A phenylalanine in a loop just past the end of a strand was the most distinctive residue of the binding site on this target, a DUF7213 family protein from Rhodococcus. The binder was a 90-residue minibinder. All structures and binding effects described here were predicted by a model, and none is an experimental finding.

Target sequence: MGERLDRAYEQLDAAIKELTTAADEAEGTQEAWIVSHYALVVGQQRFTDEGTVDSTQYLALPFGGPLTYSIKGLLSEIPELIGQTEEADLE

Starting binder sequence: SREERAVARMQRLAERMAQAARDAVARVNASGKLGPVTVDVAYKVTPDPDNENEADVPFLAKLSSSISPSEMSAVMAELIDALVEVLDNN

Predicted complex (target, then binder):
């Protein structure tokens, strides 16, 4: 991994912590929670001059320590959640 | 040391995960049903300075192809299934 990618990963980690902290505050949460694990899938597209689409997808999966088994649970759900999330966003 | 053992354990797991991702994409390509898909995997095993029994592993897999977004998502699902199999056998 290069230096820029390392910094991007650190910024992603910080952004996830801020998101969940802000969400906890909006819910009125009194307890202190920590982010224990996450997985991220990102899709990208580029429209070519020939009128077709080039696609990339990234899976970002930080793992390690005692939470490796919890990451298995998250990974097992991602194919289903991608489809359901698109439909849910339209409501 | 504990730190060295934790790093070594995670290094072995990370490489098995990376190889499983590559093998899953190779199977998709060999099927001939979809256009070629390229996979690139990057990871780093970093000792946890606060816990010598642990190591952190940022892990990134990138799929690239001219196939449709929904076809690409199907390939990602195959890749994820392969990663789950590795974790089941760890």
């Amino acid at each position: 991994m290069g230096e820029r990618l390392d910094r991007a990963y650190e910024q992603l980690d910080a952004a996830i912590k801020e998101l969940t902290t802000a969400a906890d505050e909006a819910e009125g949460t009194q307890e202190a929670w920590i982010v224990s694990h996450y997985a991220l899938v990102v899709g990208q597209q580029r429209f070519t001059d020939e009128g077709t689409v080039d696609s990339t997808q990234y899976l970002a999966l930080p793992f390690g320590g005692p939470l490796t088994y919890s990451i298995k649970g998250l990974l097992s759900e991602i194919p289903e959640l991608i489809g359901q999330t698109e439909e849910a966003d339209l409501e | 040391s504990r730190e060295e053992r934790a790093v070594a354990r995670m290094q072995r797991l990370a490489e098995r995960m990376a190889q499983a991702a590559r093998d899953a994409v190779a199977r998709v390509n060999a099927s001939g049903k979809l256009g070629p898909v390229t996979v690139d995997v990057a990871y780093k095993v970093t000792p946890d300075p606060d816990n010598e029994n642990e190591a952190d592993v940022p892990f990134l897999a990138k799929l690239s192809s001219s196939i449709s977004p929904s076809e690409m998502s199907a390939v990602m699902a195959e890749l994820i299934d392969a990663l789950v199999e590795v974790l089941d056998n760890n």

Initially, that residue, target Phe63, lay against binder Leu13, Met17, Val57 and Phe59. The binder's second strand paired with the target strand leading to it, and the binder's second helix reached across target residues from Lys72 to Pro79. Each round mutated the parent sequence, the best binder up to that point.

Binding was first evaluated for serine 73 to asparagine with isoleucine 80 to alanine, a pair predicted to help. In the second helix, Asn73 kept serine's hydrogen bond to target Gln57 and also reached target Ile82, bonding to its backbone. The smaller Ala80 retained target Ile78 but lost Leu75. Neither mutation was tested alone, and both were carried forward.

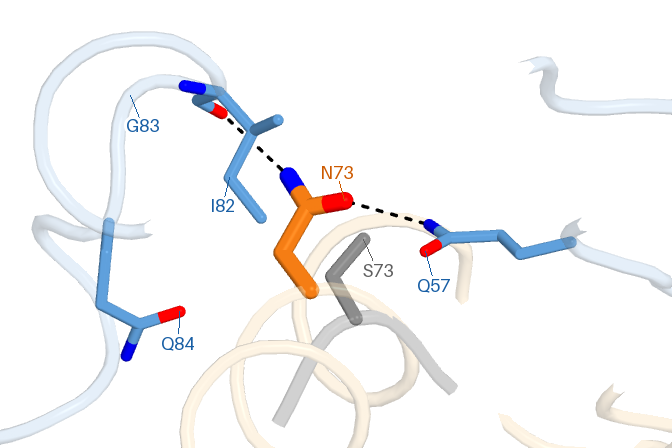
Serine 73 to asparagine near target Gln57 and Ile82, with the old side chain gray, the new one orange and target residues blue. Only one of the repeated predictions is pictured each time, with dashes for its possible hydrogen bonds; only those that persist from model to model count as bonds in the text.

The round 2 variant, with methionine 10 to serine, leucine 13 to phenylalanine and alanine 74 to threonine, was predicted to bind worse. In the first helix, Phe13 added target Thr68 to its contact with Phe63, while Ser10 lost methionine's marginal contacts. Thr74 had no stable partner, and a backbone hydrogen bond from binder Ala55 to target Gly65 disappeared. The parent was retained.

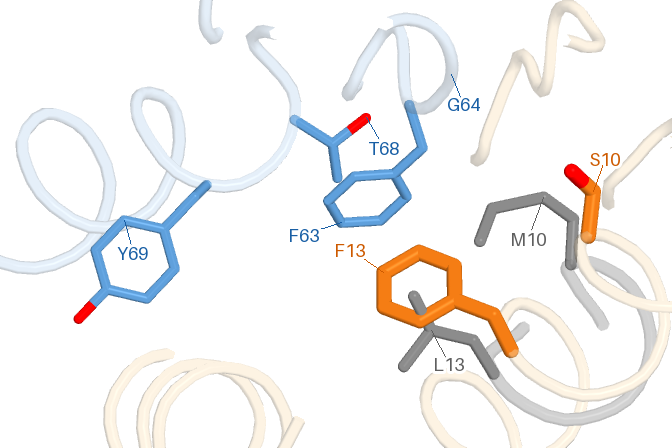
Leucine 13 to phenylalanine and methionine 10 to serine near target Phe63, Gly64 and Thr68.

Per the model, binding after leucine 83 to phenylalanine moved upward in round 3. From the second helix, leucine had reached only target Leu75, whereas the ring also reached Leu59. It probably filled the hydrophobic space between the target's strand and helix more completely. Phe83 joined the parent sequence.

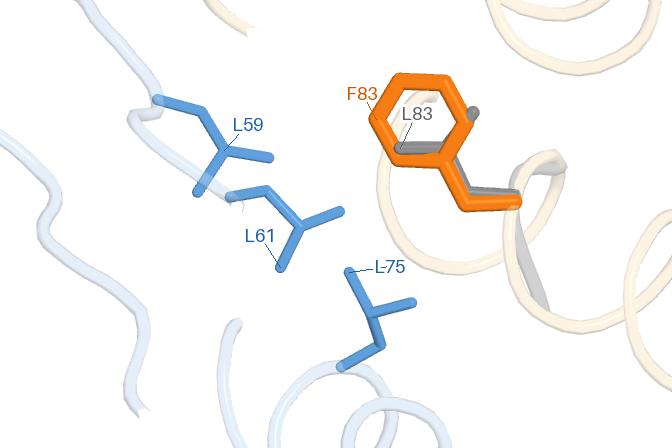
Leucine 83 to phenylalanine near target Leu59, Leu61 and Leu75.

Round 4 evaluated valine 57 to threonine, which was predicted to hurt binding. This strand residue kept its pairing and side-chain contact with target Phe63 and even added a hydrogen bond to that residue's backbone. A hydroxyl may have suited the aromatic surroundings less well than the methyl it replaced. Valine stayed.

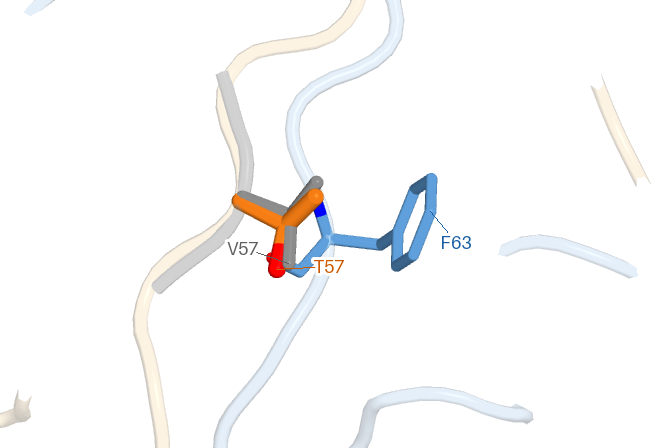
Valine 57 to threonine beside target Phe63.

The phenylalanine 59 to tryptophan variant of round 5 was also expected to bind less well. The larger ring made the same contacts from the strand to target Leu61 and Phe63, but binder Met17 lost Phe63 and binder Ala80 lost target Leu75. Tryptophan probably crowded its neighbors, and it was dropped.

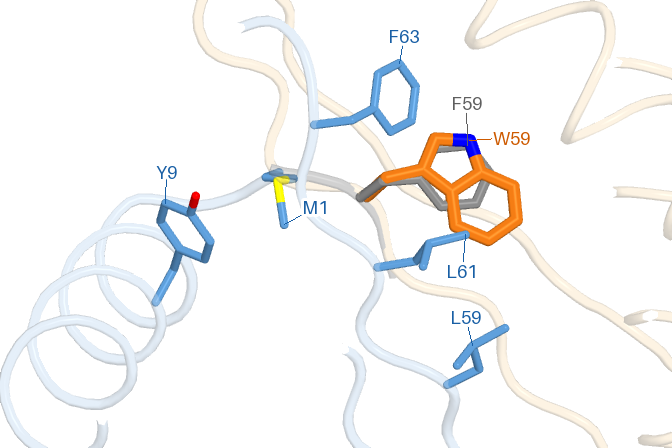
Phenylalanine 59 to tryptophan near target Leu61 and Phe63.

In round 6, modelled binding after aspartate 56 to asparagine, proline 58 to histidine and valine 84 to isoleucine rose relative to the parent. On the strand, proline had touched target Met1 and Tyr9, whereas His58 lay against Tyr9 and Glu10 and hydrogen-bonded to Asp13, a polar group suiting this acidic patch. Ile84 added target Ser76 to Leu75, and Asn56 only grazed the Phe63 loop. All three were carried forward, their separate shares unknown.

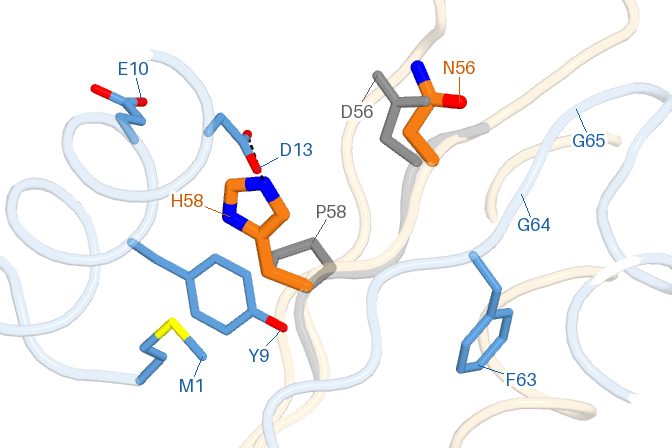
Proline 58 to histidine and aspartate 56 to asparagine near target Tyr9, Glu10, Asp13 and Phe63.

Binding was next evaluated for alanine 55 to glutamine with asparagine 73 to aspartate, which together were predicted to weaken it. Gln55 extended the strand pairing to target Gly64. Asp73 kept the bond to target Gln57 but lost that to the Ile82 backbone, plausibly because a carboxylate cannot donate a hydrogen bond. Either mutation could have been responsible, and neither was kept.

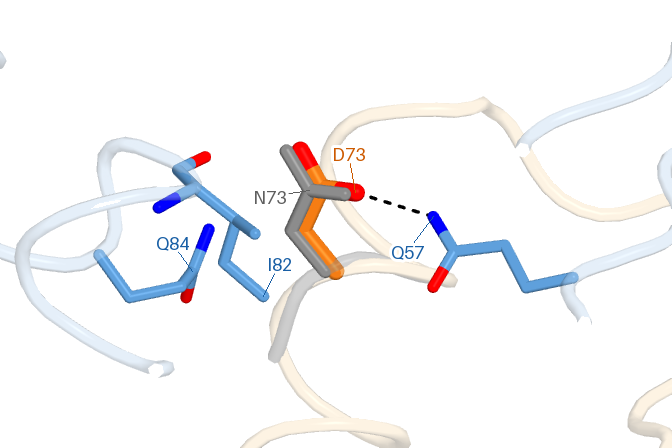
Asparagine 73 to aspartate near target Gln57, Ile82 and Gln84.

The round 8 variant, serine 65 to valine with asparagine 90 to serine, was predicted to bind far worse. Val65 preserved the backbone pairing with target Ser55. At the binder's C-terminus, Asn90 had touched and hydrogen-bonded to target Tyr69, but the shorter serine did neither, and binder Leu87 also left that ring. Losing Tyr69 may have contributed, although valine could not be excluded. The parent stood.

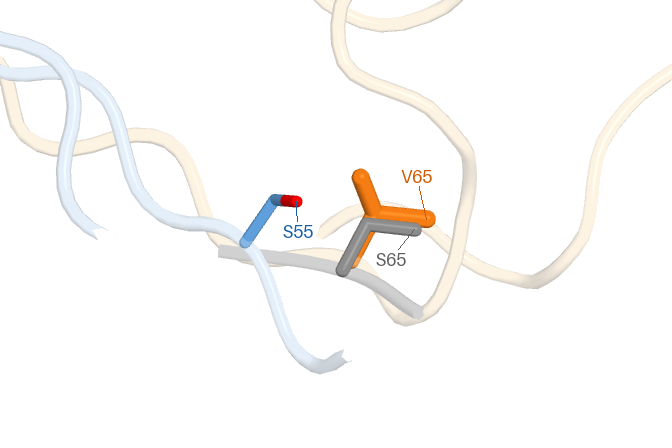
Serine 65 to valine beside target Ser55.

Per the model, binding after proline 69 to aspartate moved neither up nor down in round 9. Both residues, early in the second helix, only brushed target Gln45 and Gln57, with aspartate also skimming Ser55. The position appeared peripheral, and proline remained.

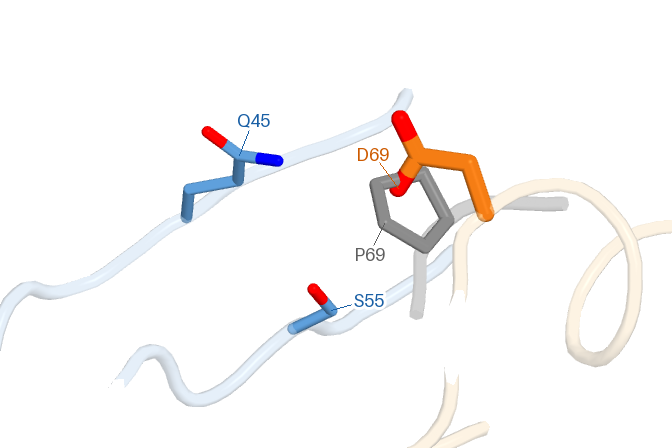
Proline 69 to aspartate near target Gln45 and Ser55.

Round 10 tested histidine 58 to leucine, which was predicted to hurt binding severely. Leucine touched target Met1, Tyr9 and Pro62 but gave up Glu10 and the hydrogen bond to Asp13. Like the original proline, it offered the acidic patch no polar partner, which probably explained much of the loss. Histidine was retained.

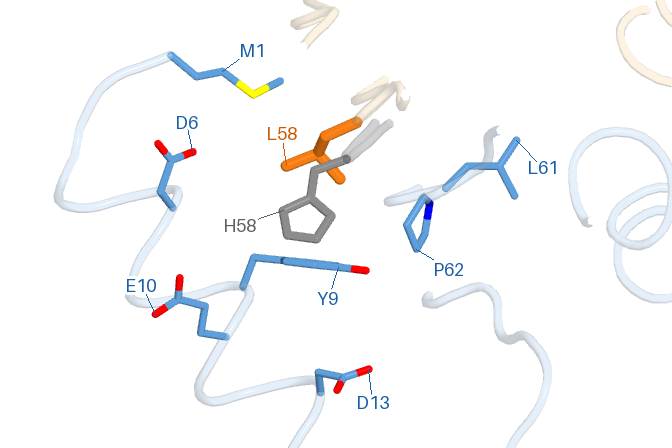
Histidine 58 to leucine near target Tyr9, Glu10, Asp13 and Pro62.

With tyrosine 43 to phenylalanine and proline 69 to arginine, the round 11 variant was expected to bind about the same. On the first strand, residue 43 remained at the fringe of target Met1, and Arg69 found no lasting partner. Position 69 thus seemed to tolerate either charge. The parent was unchanged.

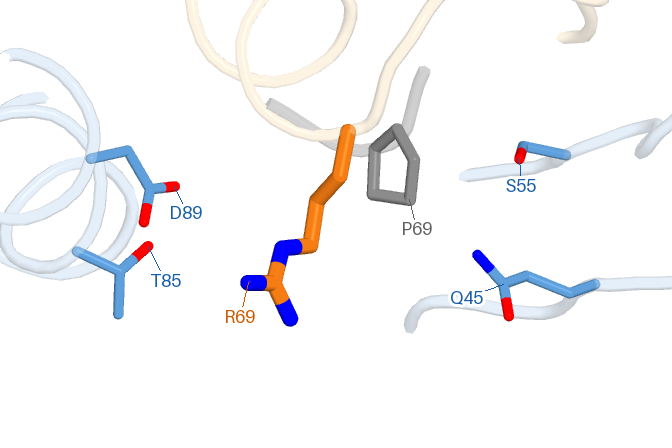
Proline 69 to arginine near target Gln45 and Ser55.

In round 12, computed binding after leucine 60 to isoleucine, aspartate 88 to proline and asparagine 90 to histidine moved downward. On the strand, Leu60 had spanned target Leu5, Tyr58 and Ala60, while isoleucine kept only Tyr58. Pro88 gave up the salt bridge to target Lys72, and His90 lost the bond to Tyr69. New hydrogen bonds to Lys72 apparently did not compensate, and the set was discarded.

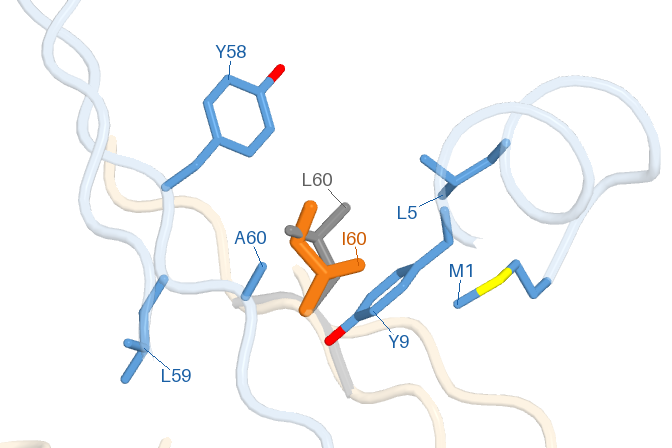
Leucine 60 to isoleucine near target Leu5, Tyr58 and Ala60.

Round 13 evaluated serine 65 to glycine with asparagine 73 to serine, which neither helped nor hurt predicted binding. Gly65 still paired with target Ser55. Ser73 kept target Gln57 and touched Ile82 without bonding to its backbone. That bond therefore looked dispensable, weakening the case that its loss explained round 7. The parent was kept.

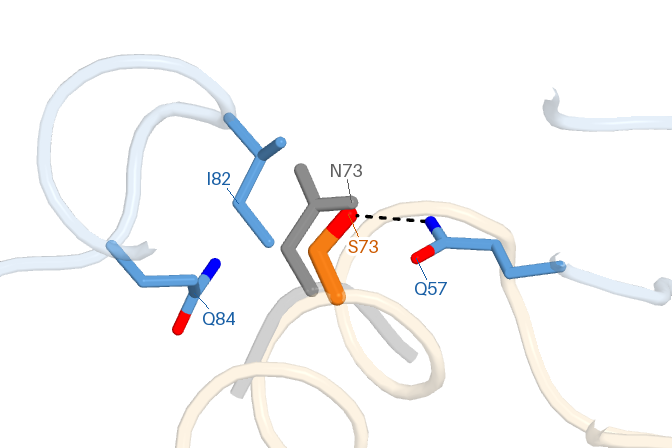
Asparagine 73 to serine near target Gln57, Ile82 and Gln84.

The round 14 variant, carrying methionine 17 to leucine, serine 68 to glutamine and alanine 74 to glutamate, was predicted to bind much worse. Leu17 still met target Phe63, and neither Gln68 nor Glu74 engaged the target. Binder Asn90 lost its bond to target Tyr69, but the contacts did not explain so large a drop. None was adopted.

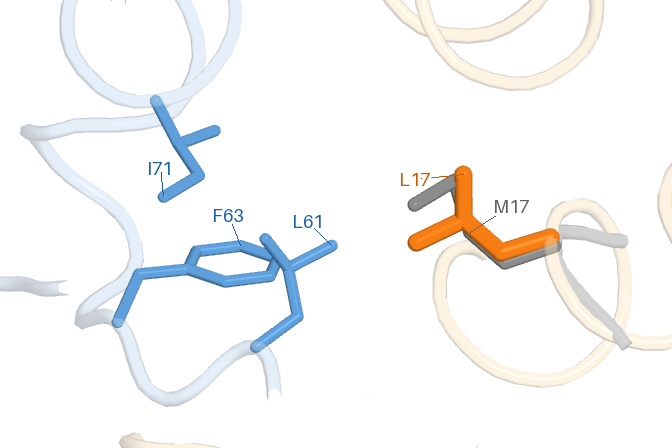
Methionine 17 to leucine near target Leu61, Phe63 and Ile71.

Per the model, binding after glutamate 54 to aspartate and leucine 60 to glutamine fell sharply in round 15. The shorter loop residue Asp54 lost target Pro66. Gln60 hydrogen-bonded to target Tyr9 and Tyr58 but abandoned Leu5 and Ala60, while binder His58 lost target Glu10 and Asp13. A polar amide probably fitted this hydrophobic spot poorly, though it was not tested alone. Both were rejected.

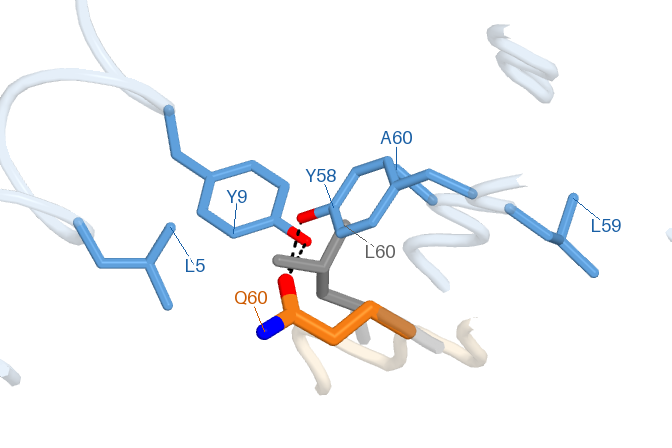
Leucine 60 to glutamine near target Leu5, Tyr9, Tyr58 and Ala60.

Round 16 assessed alanine 14 to leucine with phenylalanine 83 to leucine, which were predicted to impair binding greatly. Leu83 lost target Leu59, reversing the gain of round 3. Leu14 scarcely reached target Phe63, and binder Leu13 and Met17 both lost that ring, suggesting that the added bulk displaced the first helix. The parent was retained.

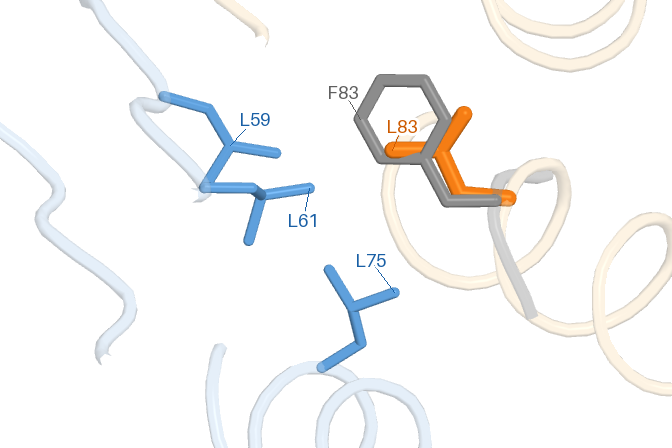
Phenylalanine 83 to leucine near target Leu59, Leu61 and Leu75.

The leucine 13 to isoleucine variant of round 17 was expected to bind worse. Isoleucine made only glancing contact with target Phe63, and binder Leu87 and Asn90 lost target Tyr69. Since phenylalanine had also appeared in a weaker variant, leucine's shape may have mattered more than hydrophobicity alone. Leucine stayed.

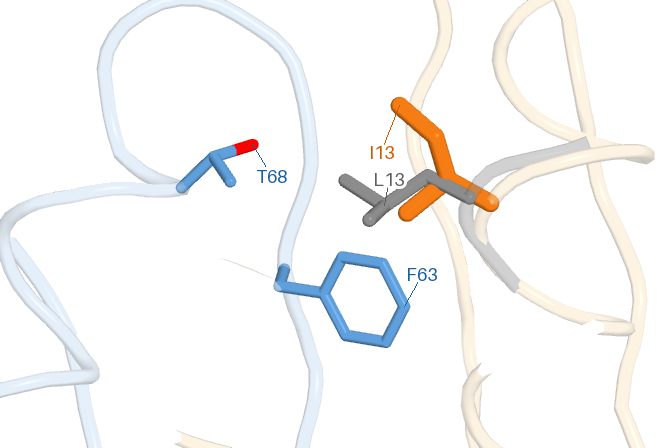
Leucine 13 to isoleucine near target Phe63 and Thr68.

In round 18, modelled binding after leucine 60 to valine declined relative to the parent. Valine touched target Tyr9 and Ala60 but lost Leu5 and Tyr58. Every replacement at this position had lost Leu5, suggesting that leucine's reach and shape were needed to bridge the target's helix and strand. Valine was not kept.

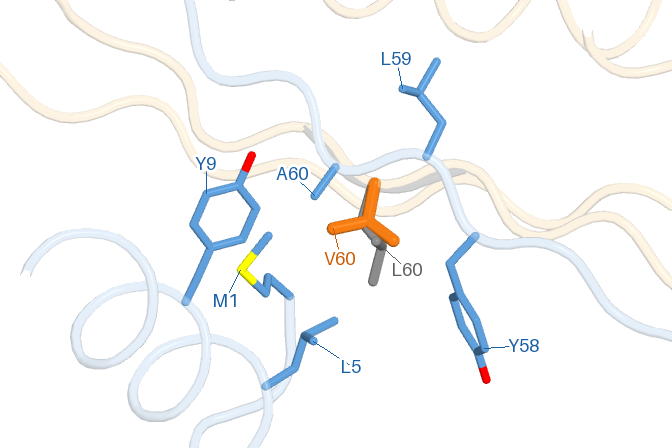
Leucine 60 to valine near target Leu5, Tyr9, Tyr58 and Ala60.

The best design overall was the parent established in round 6, with Asn56, His58, Asn73, Ala80, Phe83 and Ile84. It was predicted to bind far better than the starting design, with a confidently modelled interface.

Final binder sequence: SREERAVARMQRLAERMAQAARDAVARVNASGKLGPVTVDVAYKVTPDPDNENEANVHFLAKLSSSISPSEMNAVMAELADAFIEVLDNN

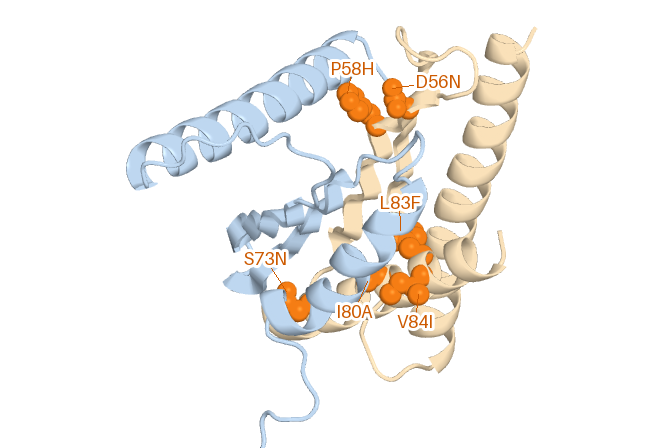
The final complex, with the target pale blue, the binder pale orange and side chains that differ from the start as orange spheres.

The predictions favored a binder strand paired along target Ser55 to Gly65, with target Phe63 enclosed by binder Leu13, Met17, Val57 and Phe59. On that strand, they favored a polar histidine at 58 for target Glu10 and Asp13, and leucine at 60 for target Leu5, Tyr58 and Ala60. In the second helix, they favored phenylalanine at 83 against target Leu59 and Leu75. Less directly supported were binder Asp88 opposite target Lys72, Asn90 against target Tyr69, and a neutral hydrogen-bonding residue at 73 for target Gln57. Binder position 69 was permissive. The predictions disfavored added bulk or polarity around target Phe63, leucine at binder position 58, and beta-branched residues at 13 and 60, and new hydrogen bonds did not rescue variants that compromised the hydrophobic fit.